Scientist: The target is a putative Se/S carrier protein-like domain-containing protein from Bacillota, possibly a single domain of it: MEHYFLFAFDSPHAAISAQRLLSGCGAVVMPTLRSITASCGMSLRLRDEAIEQAKAIMRASGISPALYRLYRVEQEGKETRCNLVEF

The starting nanobody, numbered sequentially along its chain, is: DVQLVESGGGLVQAGGSLRVSCAASGRTSSINAIGWFRQAPGKEREFVAAINWGERILYYADSVKGRFTISRDSAKNTVYLQMNSLKPEDTAVYYCAAILRGSRGFPNLPRAYNYWGQGTQVTVSS

The predicted pose of the binder on its target:
């Protein structure tokens, strides 16, 4: 089963800041899943091998934790499963 | 207005299964998503799972991944939470809630939800 990690944001400024901080981890911009939020259409996709480093960078970033969420996203047929990752 | 009524709560032994239901009525065409939350005595209300109404996007808290399954019966405007491999720590009042179209916020946050049910008690004995 394929999966990826996704940071979603409630602020464009938080998204842009996170994109810059996570560029070295191979973060890829993708559209925010439609049902997550209407306030920022930019999300950041990461692979498994980068996620622990990405978590550490985000914890140290000074970006308010209230402005983003991390999901593990799995696609099963027509269903998309998003598991909230608390960190 | 949207009304939400939970049912199916009860007492079950650890390792057992239970299915709770959330029946929606009223302006159900306005619903974007239905979510389940739970609150145990002395704890904050906790996100459990949510399902998008139109798209097949399912959200789960990490604590219930692999054990709980959220599903929808569109013909009955009802959302189900199938809870398997129940543990004593799953004991709580389970609430369903609805996010309306046009609402902002993450589906795991209570503030994203516009309407709430009254709750159904689930008790898991050891």

Colleague: Every structure and outcome here is computed rather than measured.

Scientist: The first round changes the binder with E55->R and L109->F. E55 forms a salt bridge with target R34, and L109 grazes target R69. Is that harmful or helpful?

Colleague: Very harmful, the prediction says. The variant has no reliable placement, but trading a salt bridge for two neighbouring positive charges could contribute.

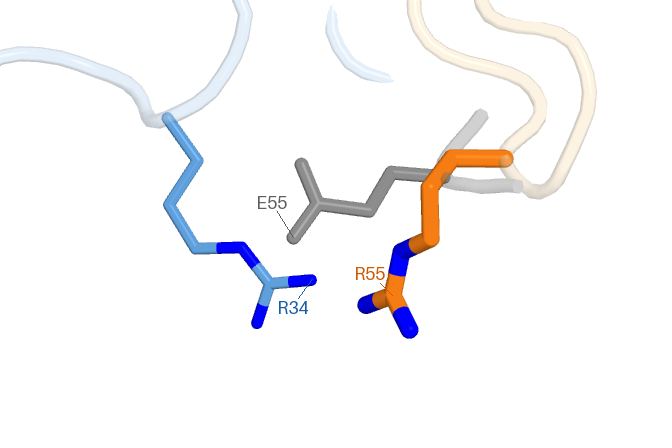
E55->R near target R34, overlaid on the earlier pose, with the old side chain gray, the new one orange and target residues blue. Dashes in these pictures mark polar contacts in a single prediction; some don't hold up in repeat predictions, and the text doesn't count them.

Scientist: I'm considering ordering L58->E with R111->Y. Binder L58 pairs its backbone with target T80 and C82 and touches R81; R111 bridges to target D10. Better or worse than the running best?

Colleague: Worse; predicted binding drops. The pose is uncertain, though tyrosine cannot replace the charge that pairs with D10.

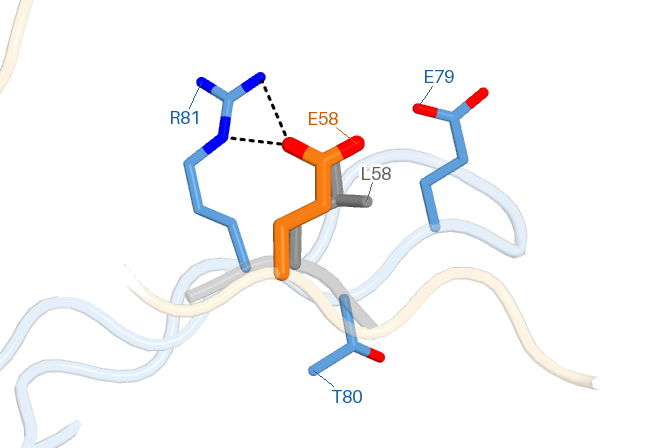
L58->E beside target E79, T80 and R81.

Scientist: True or false: L58->I with F106->Y would boost affinity. L58 lies along that target strand, while F106, in CDR3, nestles among target A8, F9, D10, I36, L67, Y68 and R69.

Colleague: False; predicted affinity falls sharply, with no dependable pose. The pocket may not accommodate an extra hydroxyl, but either change could be responsible.

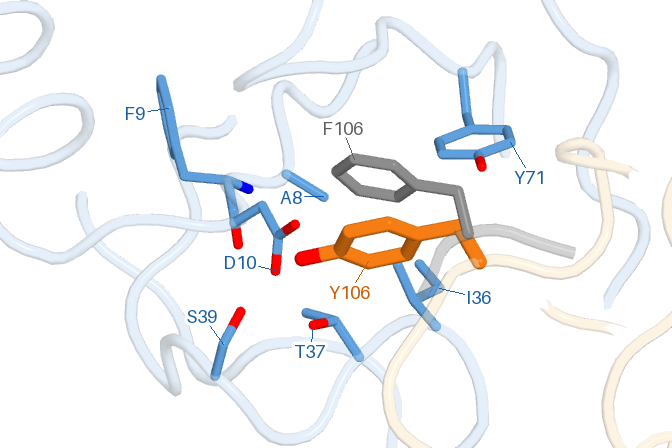
F106->Y overlaid on the earlier pose, near target A8, F9, D10 and I36.

Scientist: How do Y59->D, F106->M and P107->M look for binding? Y59 hydrogen-bonds to target S35 and touches I36, Y71 and C82. F106 fills its pocket, and P107 rests on target I36.

Colleague: Very poor; modelled binding deteriorates, and the new contacts are unresolved. Removing two aromatic rings and a rigid proline plausibly costs both packing and loop shape.

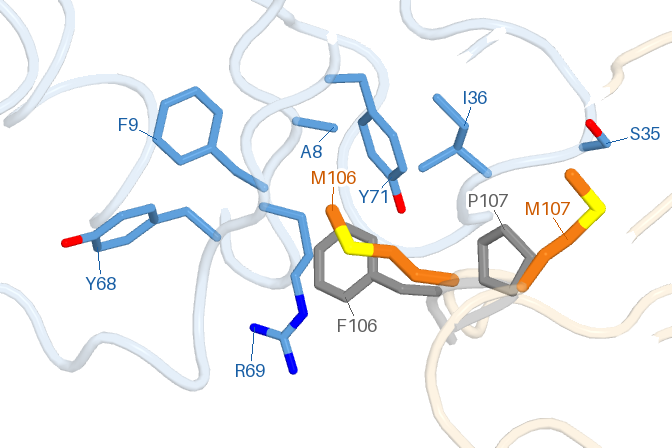
F106->M and P107->M overlaid on the earlier pose, near target F9, I36, Y68 and R69.

Scientist: Is N52->I with R56->S harmful or helpful? In CDR2, N52 touches target S35, while R56 touches target E79 and pairs backbones with T80.

Colleague: Neither, by prediction, so the starting design remains the running best. Both replacements keep those contacts, though binder P107 loses target I36. Arginine seems dispensable at 56, perhaps because the hydrogen bond uses the backbone.

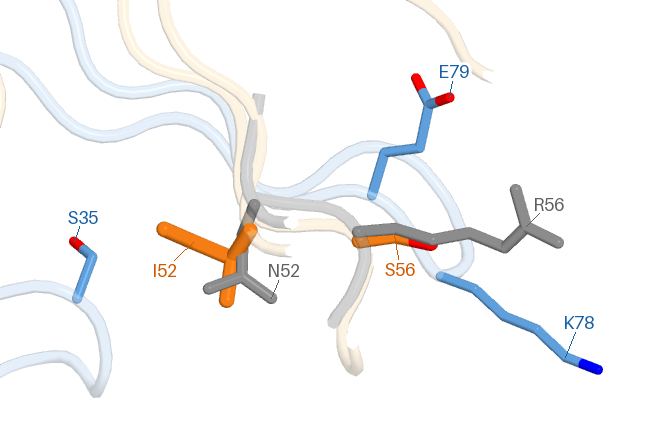
R56->S and N52->I with target S35, K78 and E79.

Scientist: Suppose I order N52->L with F106->Y, altering the contact with target S35 and the pocket residue. Better or worse?

Colleague: Far worse in predicted binding, with no trustworthy pose. Both variants carrying Y106 fare badly, which casts suspicion on the hydroxyl without isolating it.

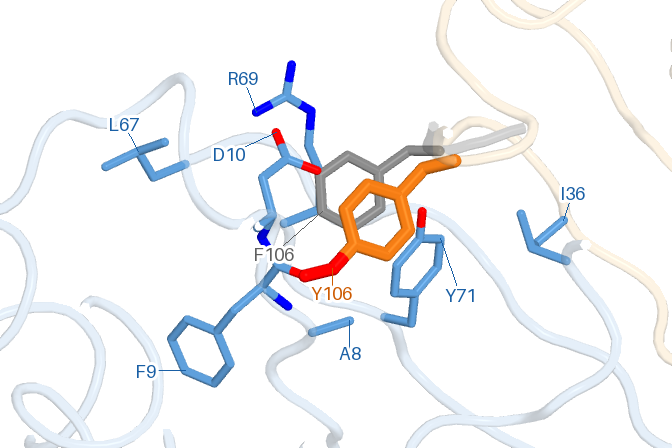
F106->Y among target A8, F9, D10, I36, L67 and R69.

Scientist: True or false: R56->I, G105->S and N108->I would raise affinity. R56 meets target E79 and T80, G105 skims target I36 and T37, and N108 touches target L84.

Colleague: False; expected affinity plunges. Losing glycine might strain CDR3, but without a settled pose the cause is unclear.

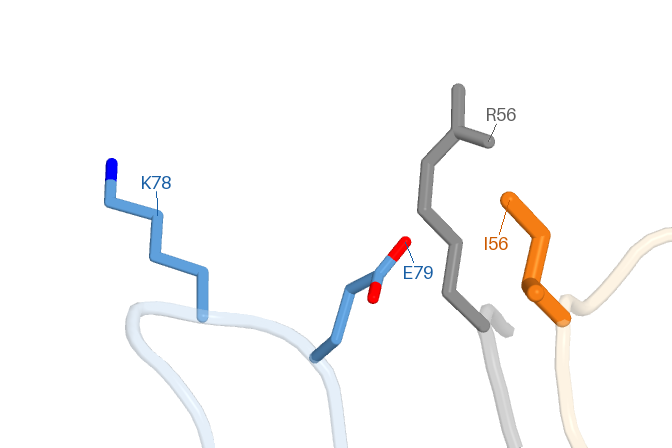
R56->I beside target K78 and E79.

Scientist: How do R56->T, L58->V and P107->R look? The first two positions line the target strand around T80, and P107 leans on target I36.

Colleague: Poor; computed binding weakens, and placement is uncertain. Arginine may be a bad neighbour for nonpolar I36, though the other changes could matter too.

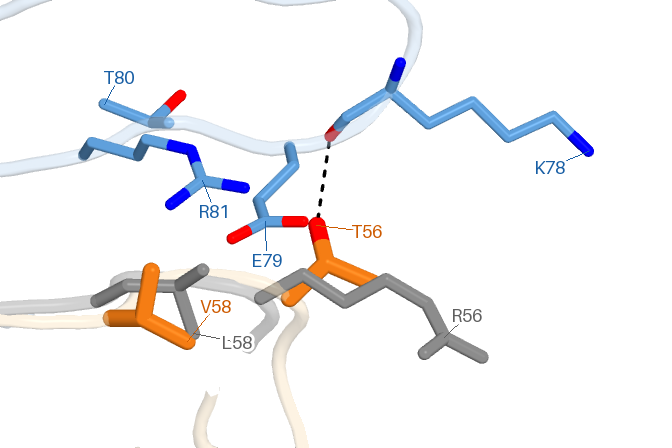
L58->V and R56->T along target K78, E79, T80 and R81.

Scientist: Is R56->P with N108->D harmful or helpful? R56 contacts target E79 and T80, and N108 sits against target L84.

Colleague: Very helpful, according to the prediction, and this becomes the running best. P56 keeps the old contacts and adds target K78. D108 keeps L84 and gains a salt bridge to target R69. Proline may steady CDR2 while aspartate supplies a matching charge; their contributions can't be separated.

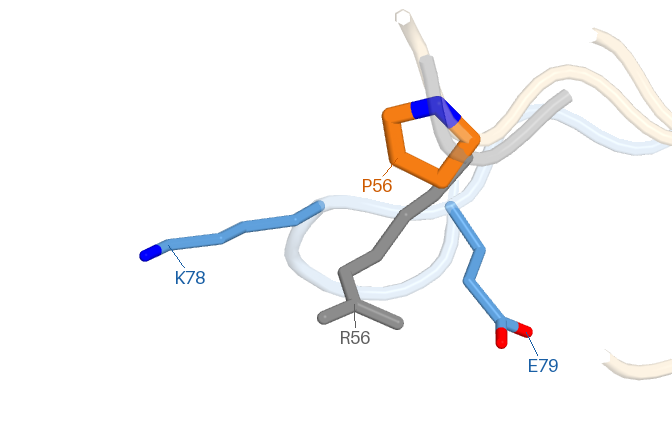
R56->P beside target K78 and E79.

Scientist: I might order N52->D with L58->S. N52 now only brushes target R34 and S35; L58 touches target E79 and pairs with T80 and C82. Better or worse?

Colleague: Better; predicted binding improves, and both carry forward. D52 forms a salt bridge with R34 and a hydrogen bond with S35. S58 keeps the pairing and adds a hydrogen bond to T80's backbone, while binder N32 gains one to R34. These polar contacts probably suit this polar surface.

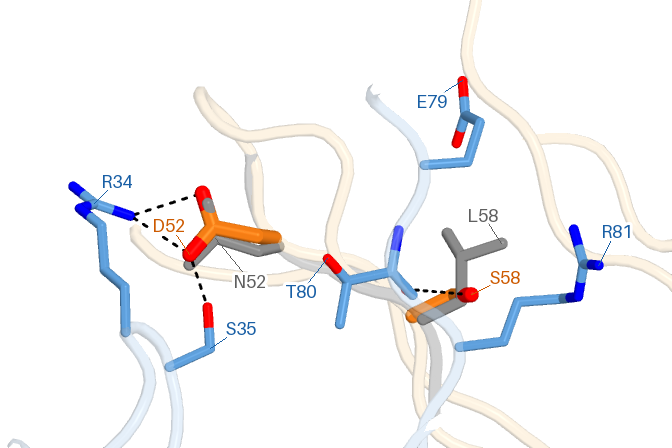
L58->S and N52->D with target R34, S35, E79 and T80.

Scientist: True or false: S58->T with L109->E would strengthen binding. S58 bonds to target T80 and C82, and L109 hardly reaches target R69.

Colleague: False; modelled affinity stays about level, so neither is kept. T58 preserves the bonds, and E109 forms a salt bridge with R69. That may add little because binder D108 already pairs with this arginine.

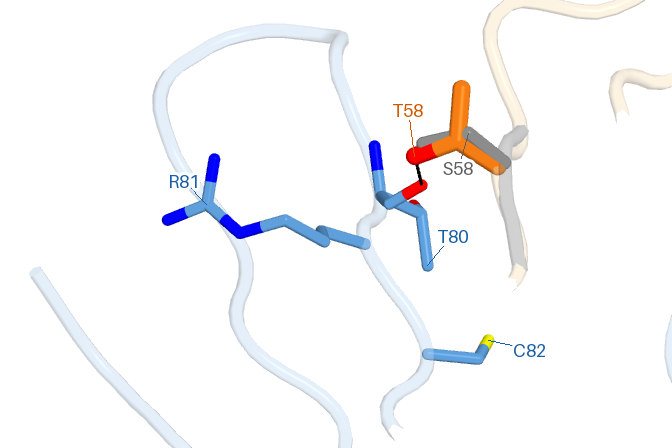
S58->T beside target T80, R81 and C82.

Scientist: How do A33->L and Y59->F look? A33, in CDR1, grazes target S35. Y59 hydrogen-bonds to target R34's backbone and touches S35, I36, Y71 and C82.

Colleague: Promising: predicted binding improves, and both join the running best. Binder L33 settles against S35, and F59 retains the ring's packing without the hydrogen bond. Binder N32 and D52 also lose their bonds to R34, so improved packing may outweigh those polar losses.

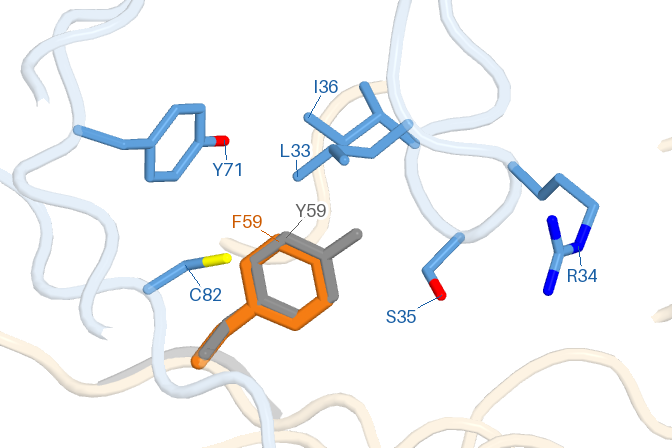
Y59->F among target R34, S35, I36, Y71 and C82.

Scientist: Are L33->A, P56->I and L100->V harmful or helpful? Binder L33 touches target S35, P56 meets target K78, E79 and T80, and L100 has no consistent contact.

Colleague: Harmful, the prediction suggests. A33 loses S35, I56 loses K78, and V100 makes no lasting contact either. The lost packing, or losing proline's rigidity, could explain it.

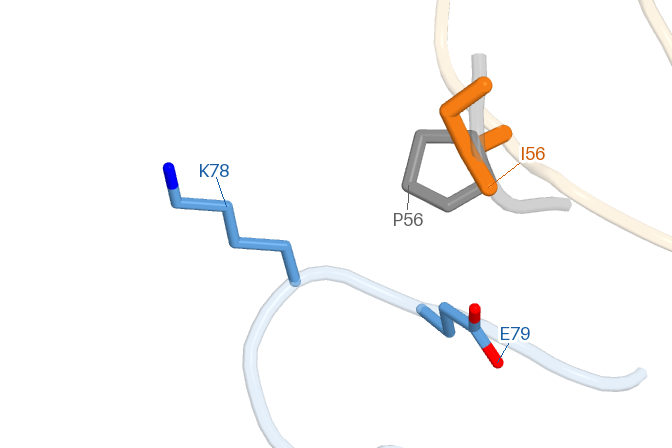
P56->I beside target K78 and E79.

Scientist: Would ordering D52->V with S58->T get me better or worse binding? D52 touches and hydrogen-bonds to target S35, and S58 pairs with target T80 and C82.

Colleague: Worse; expected binding drops. T58 keeps the pairing and adds a bond to T80. V52 touches S35 without the hydrogen bond, and binder L33 loses S35. Since T58 appeared tolerated earlier, valine is the likelier cause.

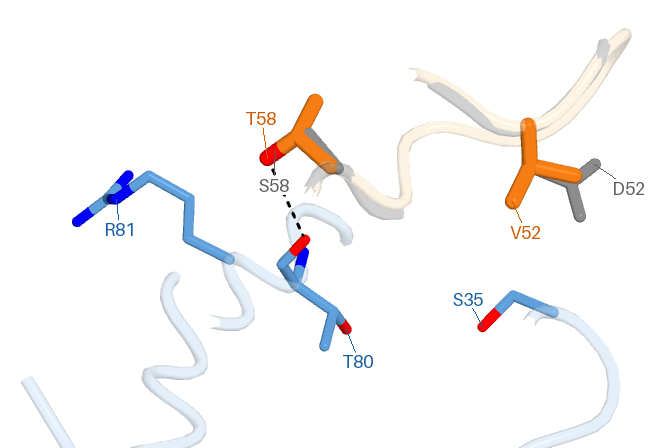
S58->T and D52->V with target S35, T80 and R81.

Scientist: True or false: N32->L, I99->K and L109->Q would boost affinity. N32 and I99 only skim target T37, as L109 does target R69.

Colleague: True, predicted affinity rises, and all three are kept. L32 brushes target R34 and S35, K99 has no stable contact, and Q109 still grazes R69. Binder P107 regains target I36, while binder R104 and G105 lose target S39 and T37, respectively. These contacts don't clearly explain the gain.

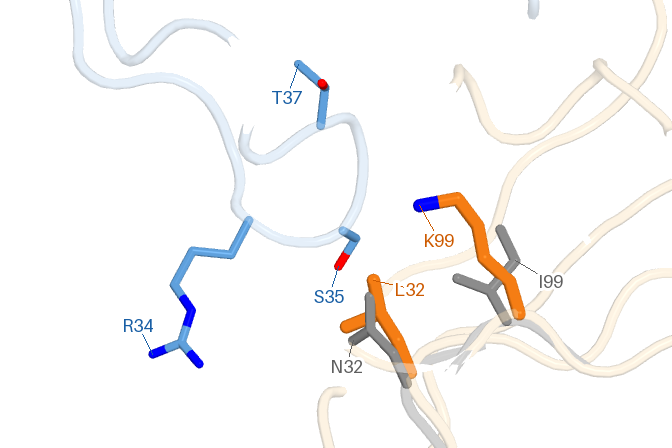
N32->L and I99->K near target R34, S35 and T37.

Scientist: How do P56->A, S58->D and D108->L look? P56 meets target K78, E79 and T80, S58 pairs with T80 and C82, and D108 bridges to target R69 and touches L84.

Colleague: Very poor; computed binding deteriorates steeply. A56 loses K78, L108 trades R69 for target Y71, and binder L33 loses target S35. New salt bridges join D58 to target R81 and binder E55 to target R34, and binder I57 gains packing, but these apparently cannot offset the losses.

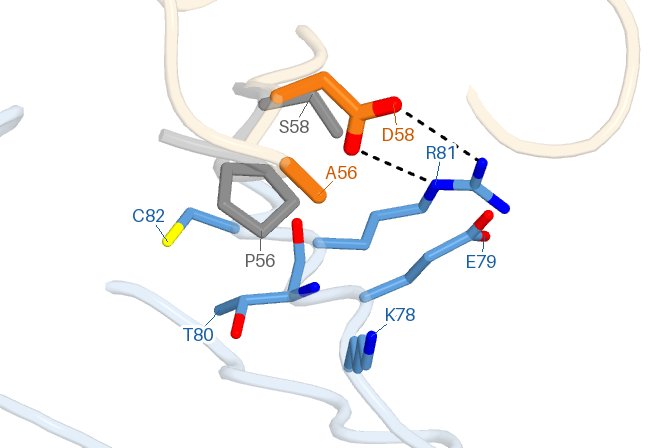
S58->D and P56->A along target K78, E79, T80, R81 and C82.

Scientist: Which design comes out best overall?

Colleague: The one carrying N32->L, A33->L, N52->D, R56->P, L58->S, Y59->F, I99->K, N108->D and L109->Q. It has a confidently modelled interface and is predicted to bind far better than the start: DVQLVESGGGLVQAGGSLRVSCAASGRTSSILLIGWFRQAPGKEREFVAAIDWGEPISFYADSVKGRFTISRDSAKNTVYLQMNSLKPEDTAVYYCAAKLRGSRGFPDQPRAYNYWGQGTQVTVSS

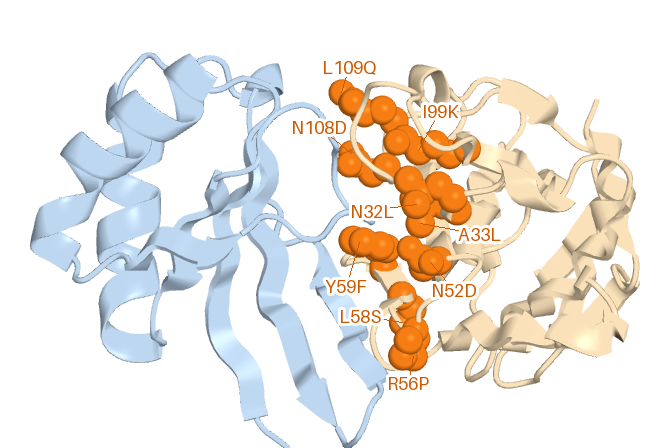
The final complex, with the target pale blue, the binder pale orange and side chains that differ from the start as orange spheres.

Scientist: So what does this target want from a binder?

Colleague: The predictions favor backbone pairing from binder positions 56, 58 and 60 to target T80, C82 and L84, with proline at 56 and a small polar residue at 58. They favor phenylalanines at binder 59, against target I36 and Y71, and at 106, in the pocket around target F9 and Y68, with binder P107 alongside.

Around that core, they favor binder D108 facing target R69, binder R111 facing target D10, and a leucine at 33 and hydrogen-bonding aspartate at 52 against target S35.

Variants replacing binder F106, P107, D108 or R111 all fare worse in prediction, so those changes look best avoided, although each comes bundled with others. Extra salt bridges elsewhere are no guarantee of better predicted binding.